A nanobody against a Mycoplasmopsis divergent AAA domain

Target, the divergent AAA domain from Mycoplasmopsis: MNILDIKKMAHEILKNQQVENDFIEYKKSLTFKGSILKTACAFANNYMNNEIGLIFIGVEEVDDEKSGIKAIPKIPISGIEKSLLEKTEKEVKSLLSHINVRPKINYQIIADKIDNKHYIVIAIEEYYNGPYTTTEKAEKDENIRLKQGKYIRIERDSRIPTSSEEYELTRKFANLNFSSSWNEKATLDDLNWDYMKNI

Starting nanobody: QVQLQESGGGLVQAGGSLRLSCAASGSLSGILIIGWYRQAPGKQRELVAHSTDEGRIFYADSVKGRFTISRDNAKNTVYLQMNSLKPEDTAVYYCNADVYDENAELYTYWGQGTQVTVSS

A model of the two together, with the target as the first chain:
Amino acid sequence: MNILDIKKMAHEILKNQQVENDFIEYKKSLTFKGSILKTACAFANNYMNNEIGLIFIGVEEVDDEKSGIKAIPKIPISGIEKSLLEKTEKEVKSLLSHINVRPKINYQIIADKIDNKHYIVIAIEEYYNGPYTTTEKAEKDENIRLKQGKYIRIERDSRIPTSSEEYELTRKFANLNFSSSWNEKATLDDLNWDYMKNI
Amino acid sequence: QVQLQESGGGLVQAGGSLRLSCAASGSLSGILIIGWYRQAPGKQRELVAHSTDEGRIFYADSVKGRFTISRDNAKNTVYLQMNSLKPEDTAVYYCNADVYDENAELYTYWGQGTQVTVSS
């Protein structure tokens, strides 16, 4: 997806106060880095085959007491101070680095605003190089402390898969990687062969 | 610059109907979302209904089946048909439009509001 399409989708999600689900996550800030890393890994593994995963930063999650609906965005949003946007983007990049999750997650960081409040959306799209696993270094980092795992997302739950789910996930990415190698082979045969060797 | 003009508010008995209009004027290159919010005294402004440039329509649960949003693209006008009105629908109703320009920058416009009062 291009940046404008992501901005439009994110804006509509907030306007509709859409419930958290298997592709939407709201976070007030980067305070709980382990939770954000877990969700990013789970969105990248994309067990439920969504087109995109969106993590909102600067958006507080609340429950609607009147309707009983849970996990909607608080409106107006808490927001991110404009002067902190660049720092926040750098912290997200550091959090999602190869030190903490492997292989590299396919993501974009997009800043936008609603009602003169700034937020960031981390847009995560499926790529062929999965499945993705958080690292032992992330588990041992005092600011992250996320158990090493190949997280998946089902509804609002980001968790370590069962053996059956892990097998399905592995098979999914084996097929994606094979399909990508054939498409590249149609243009550059030597590159396709080298790619298959390095898996 | 975009200006939004609401009309069609007024006093109506419970069970009655009203049709609100919002005309958009000025330099519009395209409206992403246009719709209606309402605010009762002492309450937060809430979304009632909106329509996107791709034709997706959203209704708040409290108005589903009673209210209908529609557009006349030739006149740059959005309508809210409000049927089976209840006293709890009493509020100031605001037109709202969100526009992304060619630089993917969001601009949000509000009308001045029109009063809807539903008597029991």
């Amino acid at each position: 997806m291009n940046i404008l399409d992501i901005k439009k989708m994110a804006h509509e999600i907030l306007k509709n106060q859409q419930v958290e689900n298997d592709f939407i996550e709201y976070k007030k800030s980067l305070t709980f880095k382990g939770s954000i890393l877990k969700t990013a890994c789970a969105f990248a593994n994309n067990y439920m085959n969504n087109e995109i995963g969106l993590i909102f930063i600067g958006v507080e999650e609340v429950d609607d007491e009147k309707s009983g609906i849970k996990a909607i965005p608080k409106i107006p949003i808490s927001g991110i101070e404009k002067s902190l946007l660049e720092k926040t983007e750098k912290e997200v990049k550091s959090l999602l680095s190869h030190i903490n999750v492997r292989p590299k997650i396919n993501y974009q960081i997009i800043a936008d605003k609603i009602d003169n409040k700034h937020y960031i959306v981390i847009a995560i799209e499926e790529y062929y190089n999965g499945p993705y696993t958080t690292t032992e270094k992330a588990e041992k980092d005092e600011n992250i402390r996320l158990k090493q795992g190949k997280y998946i997302r089902i509804e609002r739950d980001s968790r370590i898969p069962t053996s059956s789910e892990e097998y399905e996930l592995t098979r999914k990415f084996a097929n994606l990687n094979f399909s990508s190698s054939w498409n590249e082979k149609a243009t550059l045969d030597d590159l396709n062969w080298d790619y298959m060797k390095n898996i | 610059q975009v200006q939004l003009q609401e009309s069609g508010g007024g006093l109506v008995q419970a069970g009655g109907s009203l049709r609100l209009s919002c005309a958009a004027s000025g330099s519009l290159s395209g409206i992403l979302i246009i719709g209606w919010y309402r605010q009762a005294p002492g309450k937060q402004r809430e979304l009632v209904a909106h329509s996107t440039d791709e034709g997706r329509i959203f209704y708040a649960d409290s108005v589903k089946g009673r209210f209908t949003i529609s557009r006349d693209n030739a006149k740059n006008t959005v309508y809210l048909q409000m049927n089976s009105l209840k006293p709890e629908d009493t509020a100031v109703y605001y037109c709202n439009a969100d526009v992304y320009d060619e630089n993917a920058e969001l601009y949000t416009y509000w009308g001045q509001g029109t009063q809807v009062t539903v008597s029991s």

The site centres on a helical stretch of the target carrying L4, K7, K8, H11, E12, K15 and N16, beside strand residues D112 and K113. Numbering runs sequentially along each chain, without an antibody scheme. However plausible they look, the structures and binding effects described here are computed, not measured.

At the start, the nanobody's CDR1 rests L32 on target K8 and I33 on target E12. In CDR2, D53 and R56 form salt bridges with K8 and E12 respectively, while H50 and F58 meet target N16. In CDR3, D98 engages target H11 and K15, and Y100 lies among target L4, K7, K8 and D112.

The first mutant, T52K+D98Y, is predicted to be very harmful. Binder T52 only grazes target E12, but D98 hydrogen-bonds to target H11 and pairs with K15. Tyrosine replaces that negative charge with a bulky ring, a plausible cause, although the mutant has no reliable pose to inspect.

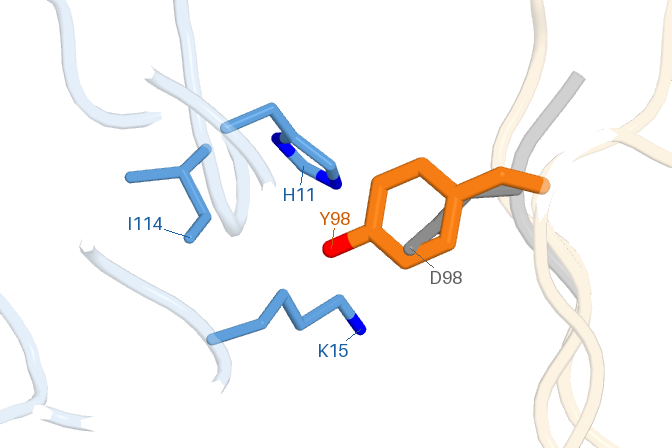
D98Y overlaid on the earlier pose near target H11, K15 and I114, with the old side chain gray, the new one orange and target residues blue. Throughout, dashed lines are the polar contacts of just the one model drawn; only those that persist from model to model count as bonds in the text.

L32Y+H50Y+D53E is also predicted to do great harm, and no convincing complex emerges. The swaps enlarge two binder residues touching target K8 and the histidine that hydrogen-bonds to target N16. Crowding is possible, but no single swap can be blamed.

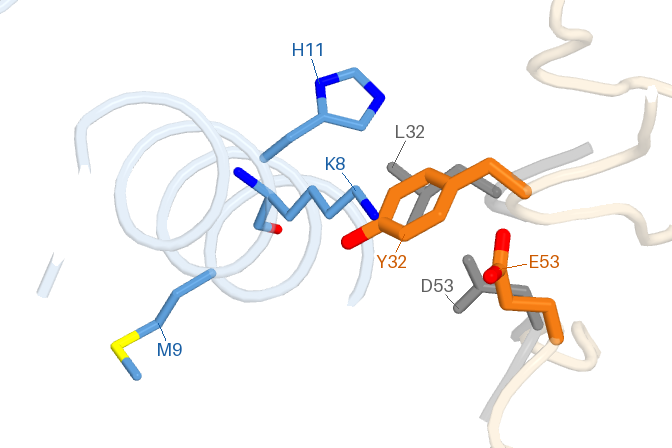
L32Y and D53E on the earlier pose, with target K8, M9 and H11.

I33M+D98E is predicted to be helpful, and becomes the working design. Where isoleucine touches only target E12, the longer, flexible methionine also reaches H11 and K15. Glutamate keeps the aspartate's contacts with H11 and its salt bridge to K15, while binder N96 loses its hydrogen bond to K15. Broader packing or a better-placed carboxylate could explain the gain.

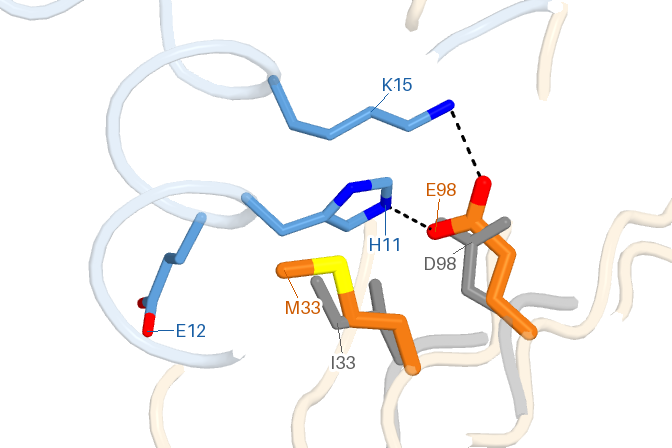
D98E and I33M beside target H11, E12 and K15.

For F58N+L106Q the prediction is severe harm, with no dependable pose. Binder F58 lies against target N16, whereas L106 in CDR3 now only brushes target H11 and K113. Both swaps trade hydrophobic surface for an amide, and losing the ring's packing may be the greater cost.

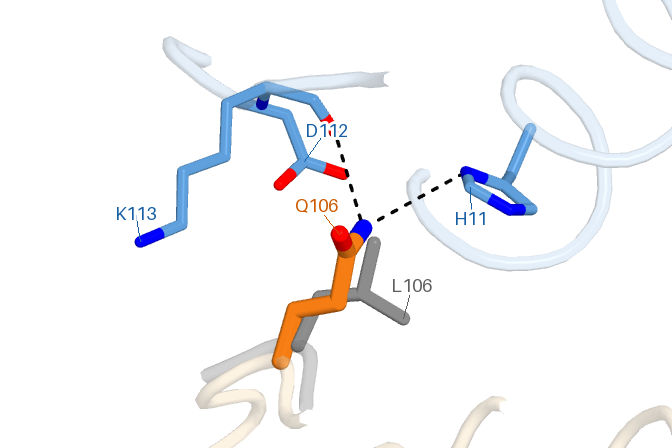
L106Q with target H11, D112 and K113.

M33F+R56S is predicted to be harmful. Phenylalanine touches the same target residues as methionine, namely H11, E12 and K15. Serine, however, scarcely reaches E12 and cannot replace arginine's salt bridge. That lost pairing is the likelier explanation, though the rigid ring could contribute.

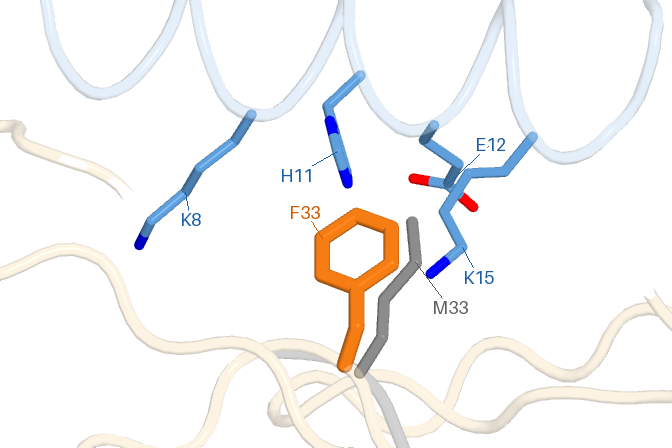
M33F among target K8, H11, E12 and K15.

T52V+D53K+N96D is expected to be very harmful and cannot be placed with confidence. Binder T52 and N96 make only marginal contact, but D53 pairs with target K8. Reversing its charge sets lysine against lysine, which probably creates repulsion.

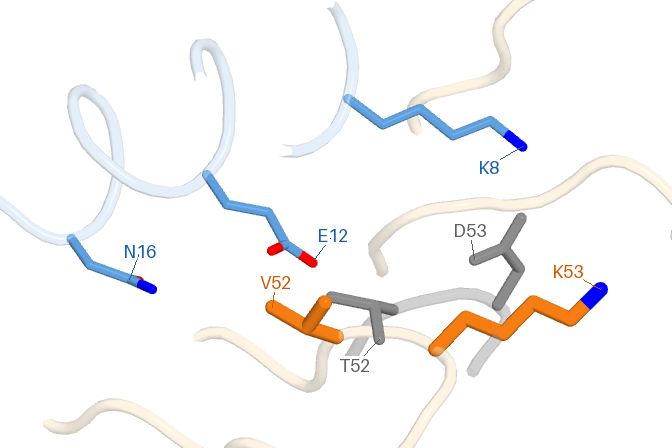
T52V and D53K near target K8, E12 and N16.

Great harm is likewise predicted for H50L+Y100K. Leucine cannot make the histidine's hydrogen bond to target N16. Binder Y100 packs broadly and hydrogen-bonds to target D112 and the backbone of K7, and lysine would exchange that ring for a positive charge beside K7 and K8. Either loss might explain why no credible pose appears.

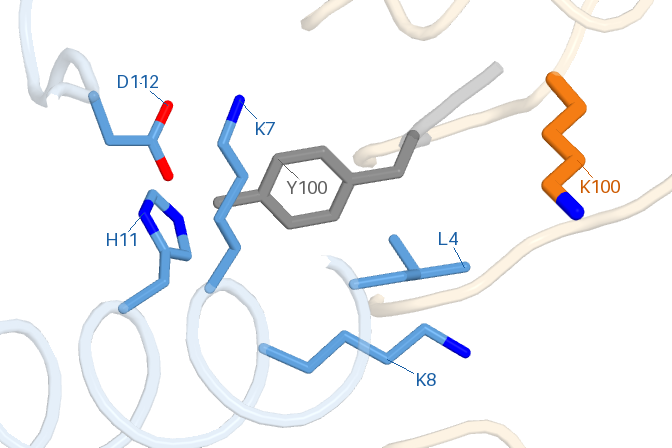
Y100K on the earlier pose, with target L4, K7, K8, H11 and D112.

M33D+A104W is predicted to be strongly harmful, leaving the binding geometry uncertain. Aspartate removes methionine's packing and puts an acid near target E12. Binder A104, in CDR3, sits against target K7 and bonds to it through the backbone, an arrangement that a large indole might disturb.

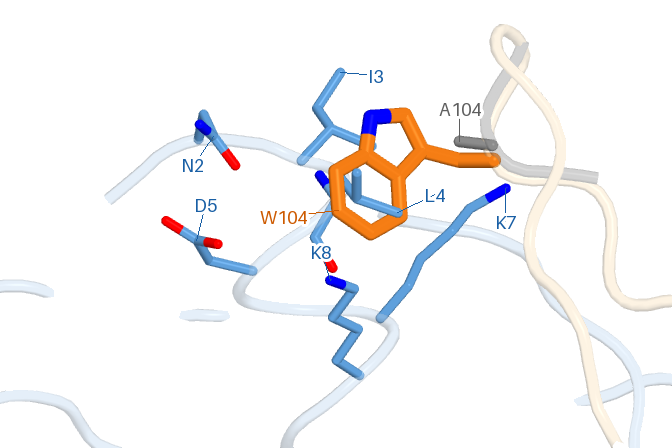
A104W on the earlier pose, with target N2, I3, L4, D5, K7 and K8.

L32D+R56S+E98D comes out as very harmful in prediction, again without a trustworthy complex. It removes the leucine resting on target K8, gives up the salt bridge to target E12 and shortens the acid facing H11 and K15. R56S has now appeared in two losing mutants, which suggests that the arginine matters without proving it.

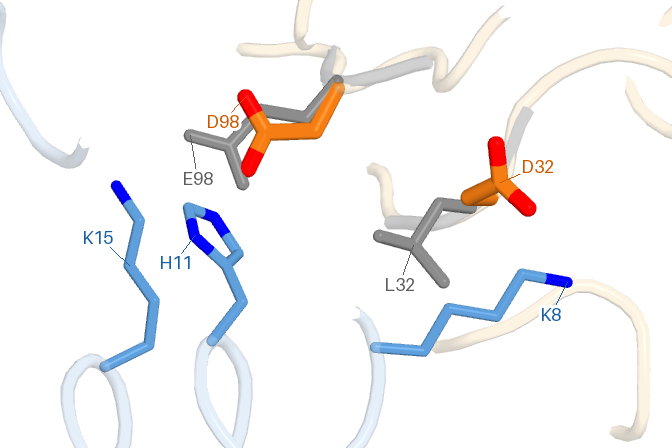
E98D and L32D on the earlier pose, with target K8, H11 and K15.

L32F+D53E+A104Q is predicted to be very helpful, and these swaps join M33 and E98 in the working design. Binder F32 spans target K8 and H11, where leucine touched only K8, and M33 relinquishes H11. Q104 keeps the backbone hydrogen bond to target K7 while its packing shifts from K7 to L4. E53 loses the salt bridge to K8, so that pairing appears dispensable here. The new packing plausibly drives the gain, but the individual contributions are unresolved.

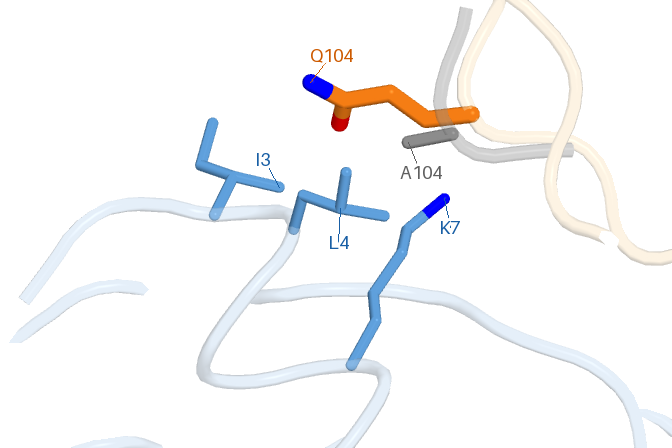
A104Q beside target I3, L4 and K7.

R56Y+Y100N is predicted to cause major harm and yields no reliable placement. Tyrosine lacks the charge with which R56 pairs to target E12. Asparagine at 100 is probably too small to cover target L4, K7 and K8 while reaching D112.

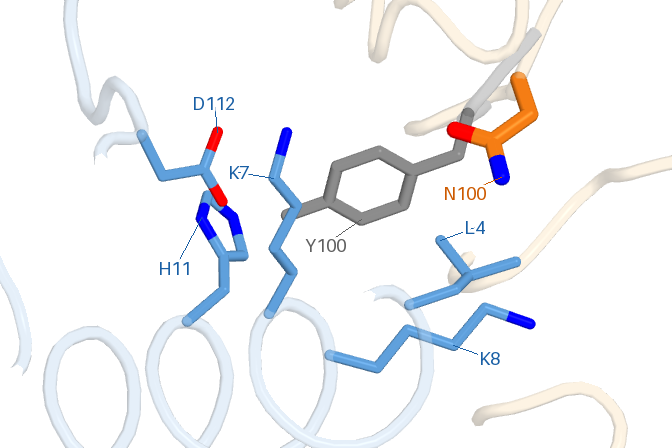
Y100N on the earlier pose, with target L4, K7, K8, H11 and D112.

The prediction for F32L+F58M+E98D is also very harmful. Yet L32 still touches target K8 and H11, M58 still meets N16, and D98 retains the bonds to H11 and K15. Binder M33 even gains contact with K15. The contacts do not explain this loss.

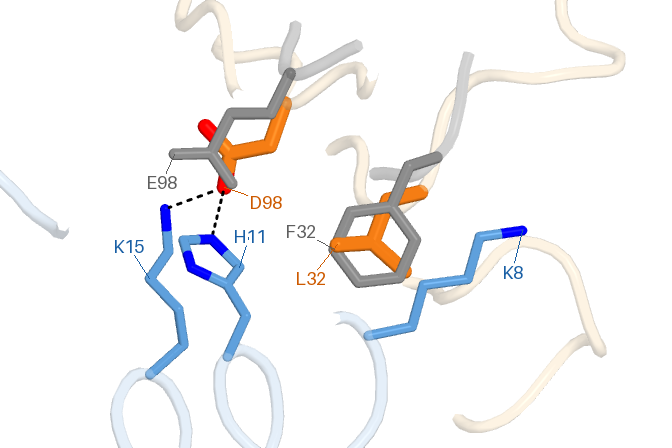
E98D and F32L with target K8, H11 and K15.

H50Y+F58D+Y100H is expected to be severely harmful, and its pose is unresolved. Both binder residues facing target N16 change, one growing and the other trading a ring for a charge. Histidine keeps a ring at 100, but may fall short of target D112, which the tyrosine reaches.

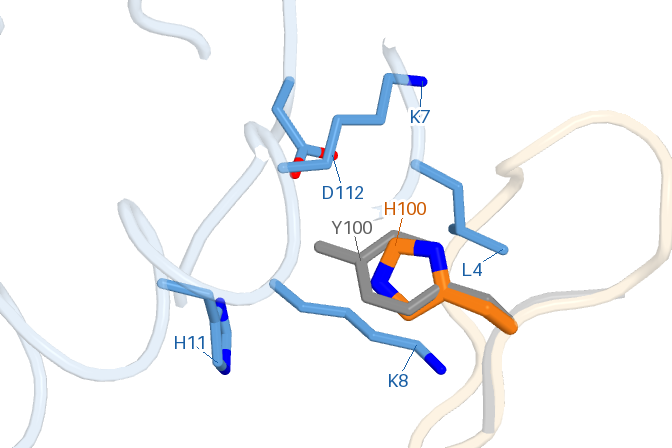
Y100H on the earlier pose, with target L4, K7, K8, H11 and D112.

Considerable harm is predicted from F32L+T52D+Y100R, with no convincing complex. The mutant removes both binder rings lying against target K8 and adds an acid near target E12. Arginine could in principle pair with target D112, but neighbouring K7 and K8 may repel it.

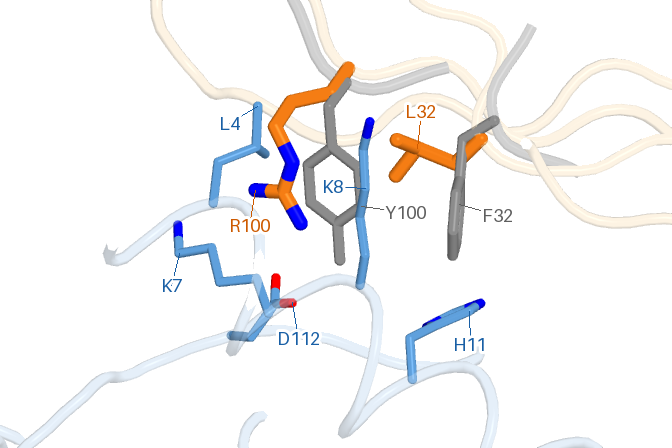
Y100R and F32L on the earlier pose, with target L4, K7, K8, H11 and D112.

T52K+Y100K is predicted to be very harmful and gives no dependable pose. A lysine at 52 might seem to suit nearby target E12, but any benefit is apparently outweighed, perhaps by losing the tyrosine's broad packing and its hydrogen bond to target D112.

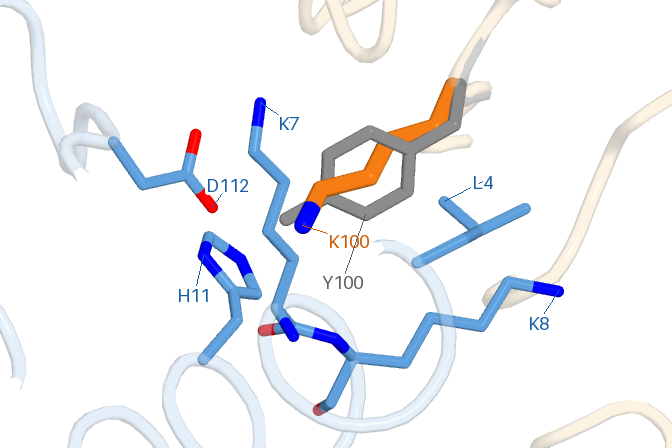
Y100K overlaid on the earlier pose among target L4, K7, K8, H11 and D112.

The best design overall is L32F+I33M+D53E+D98E+A104Q. It is predicted to be far better than the start, and its modelled interface is moderately confident.

Final nanobody: QVQLQESGGGLVQAGGSLRLSCAASGSLSGIFMIGWYRQAPGKQRELVAHSTEEGRIFYADSVKGRFTISRDNAKNTVYLQMNSLKPEDTAVYYCNAEVYDENQELYTYWGQGTQVTVSS

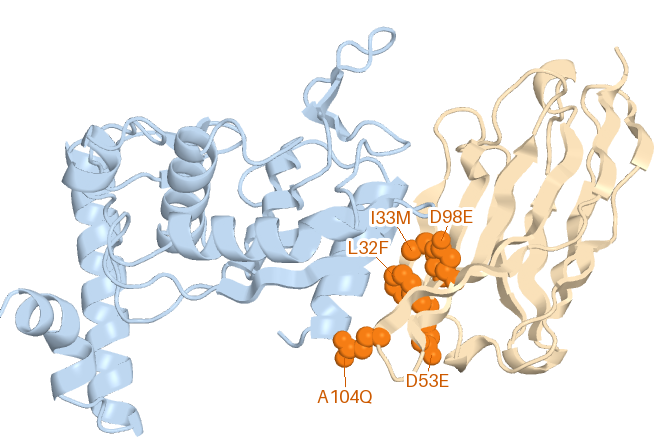
The whole final complex, with the target pale blue, the binder pale orange and side chains that differ from the start as orange spheres.

The predictions favor a binder that covers the target helix with substantial side chains while meeting its charges. Packing comes from an aromatic F32 on target K8 and H11, a flexible M33 on E12, and Q104 on L4 with its backbone bonded to K7. Binder E98 supplies an acid for target H11 and K15, framework Y37 also hydrogen-bonds to K15, and R56 supplies a positive partner for E12. The favored design keeps H50 and F58 at target N16, and Y100 between the helix and D112. Every mutant replacing one of those three rings fares far worse, though always alongside other swaps.

With the same caution, the predictions argue against shrinking these packing residues, removing the charges at binder 56 and 98, adding positive charge at 53 or 100 beside the target's lysines, and placing acids at 33 or 52 near target E12.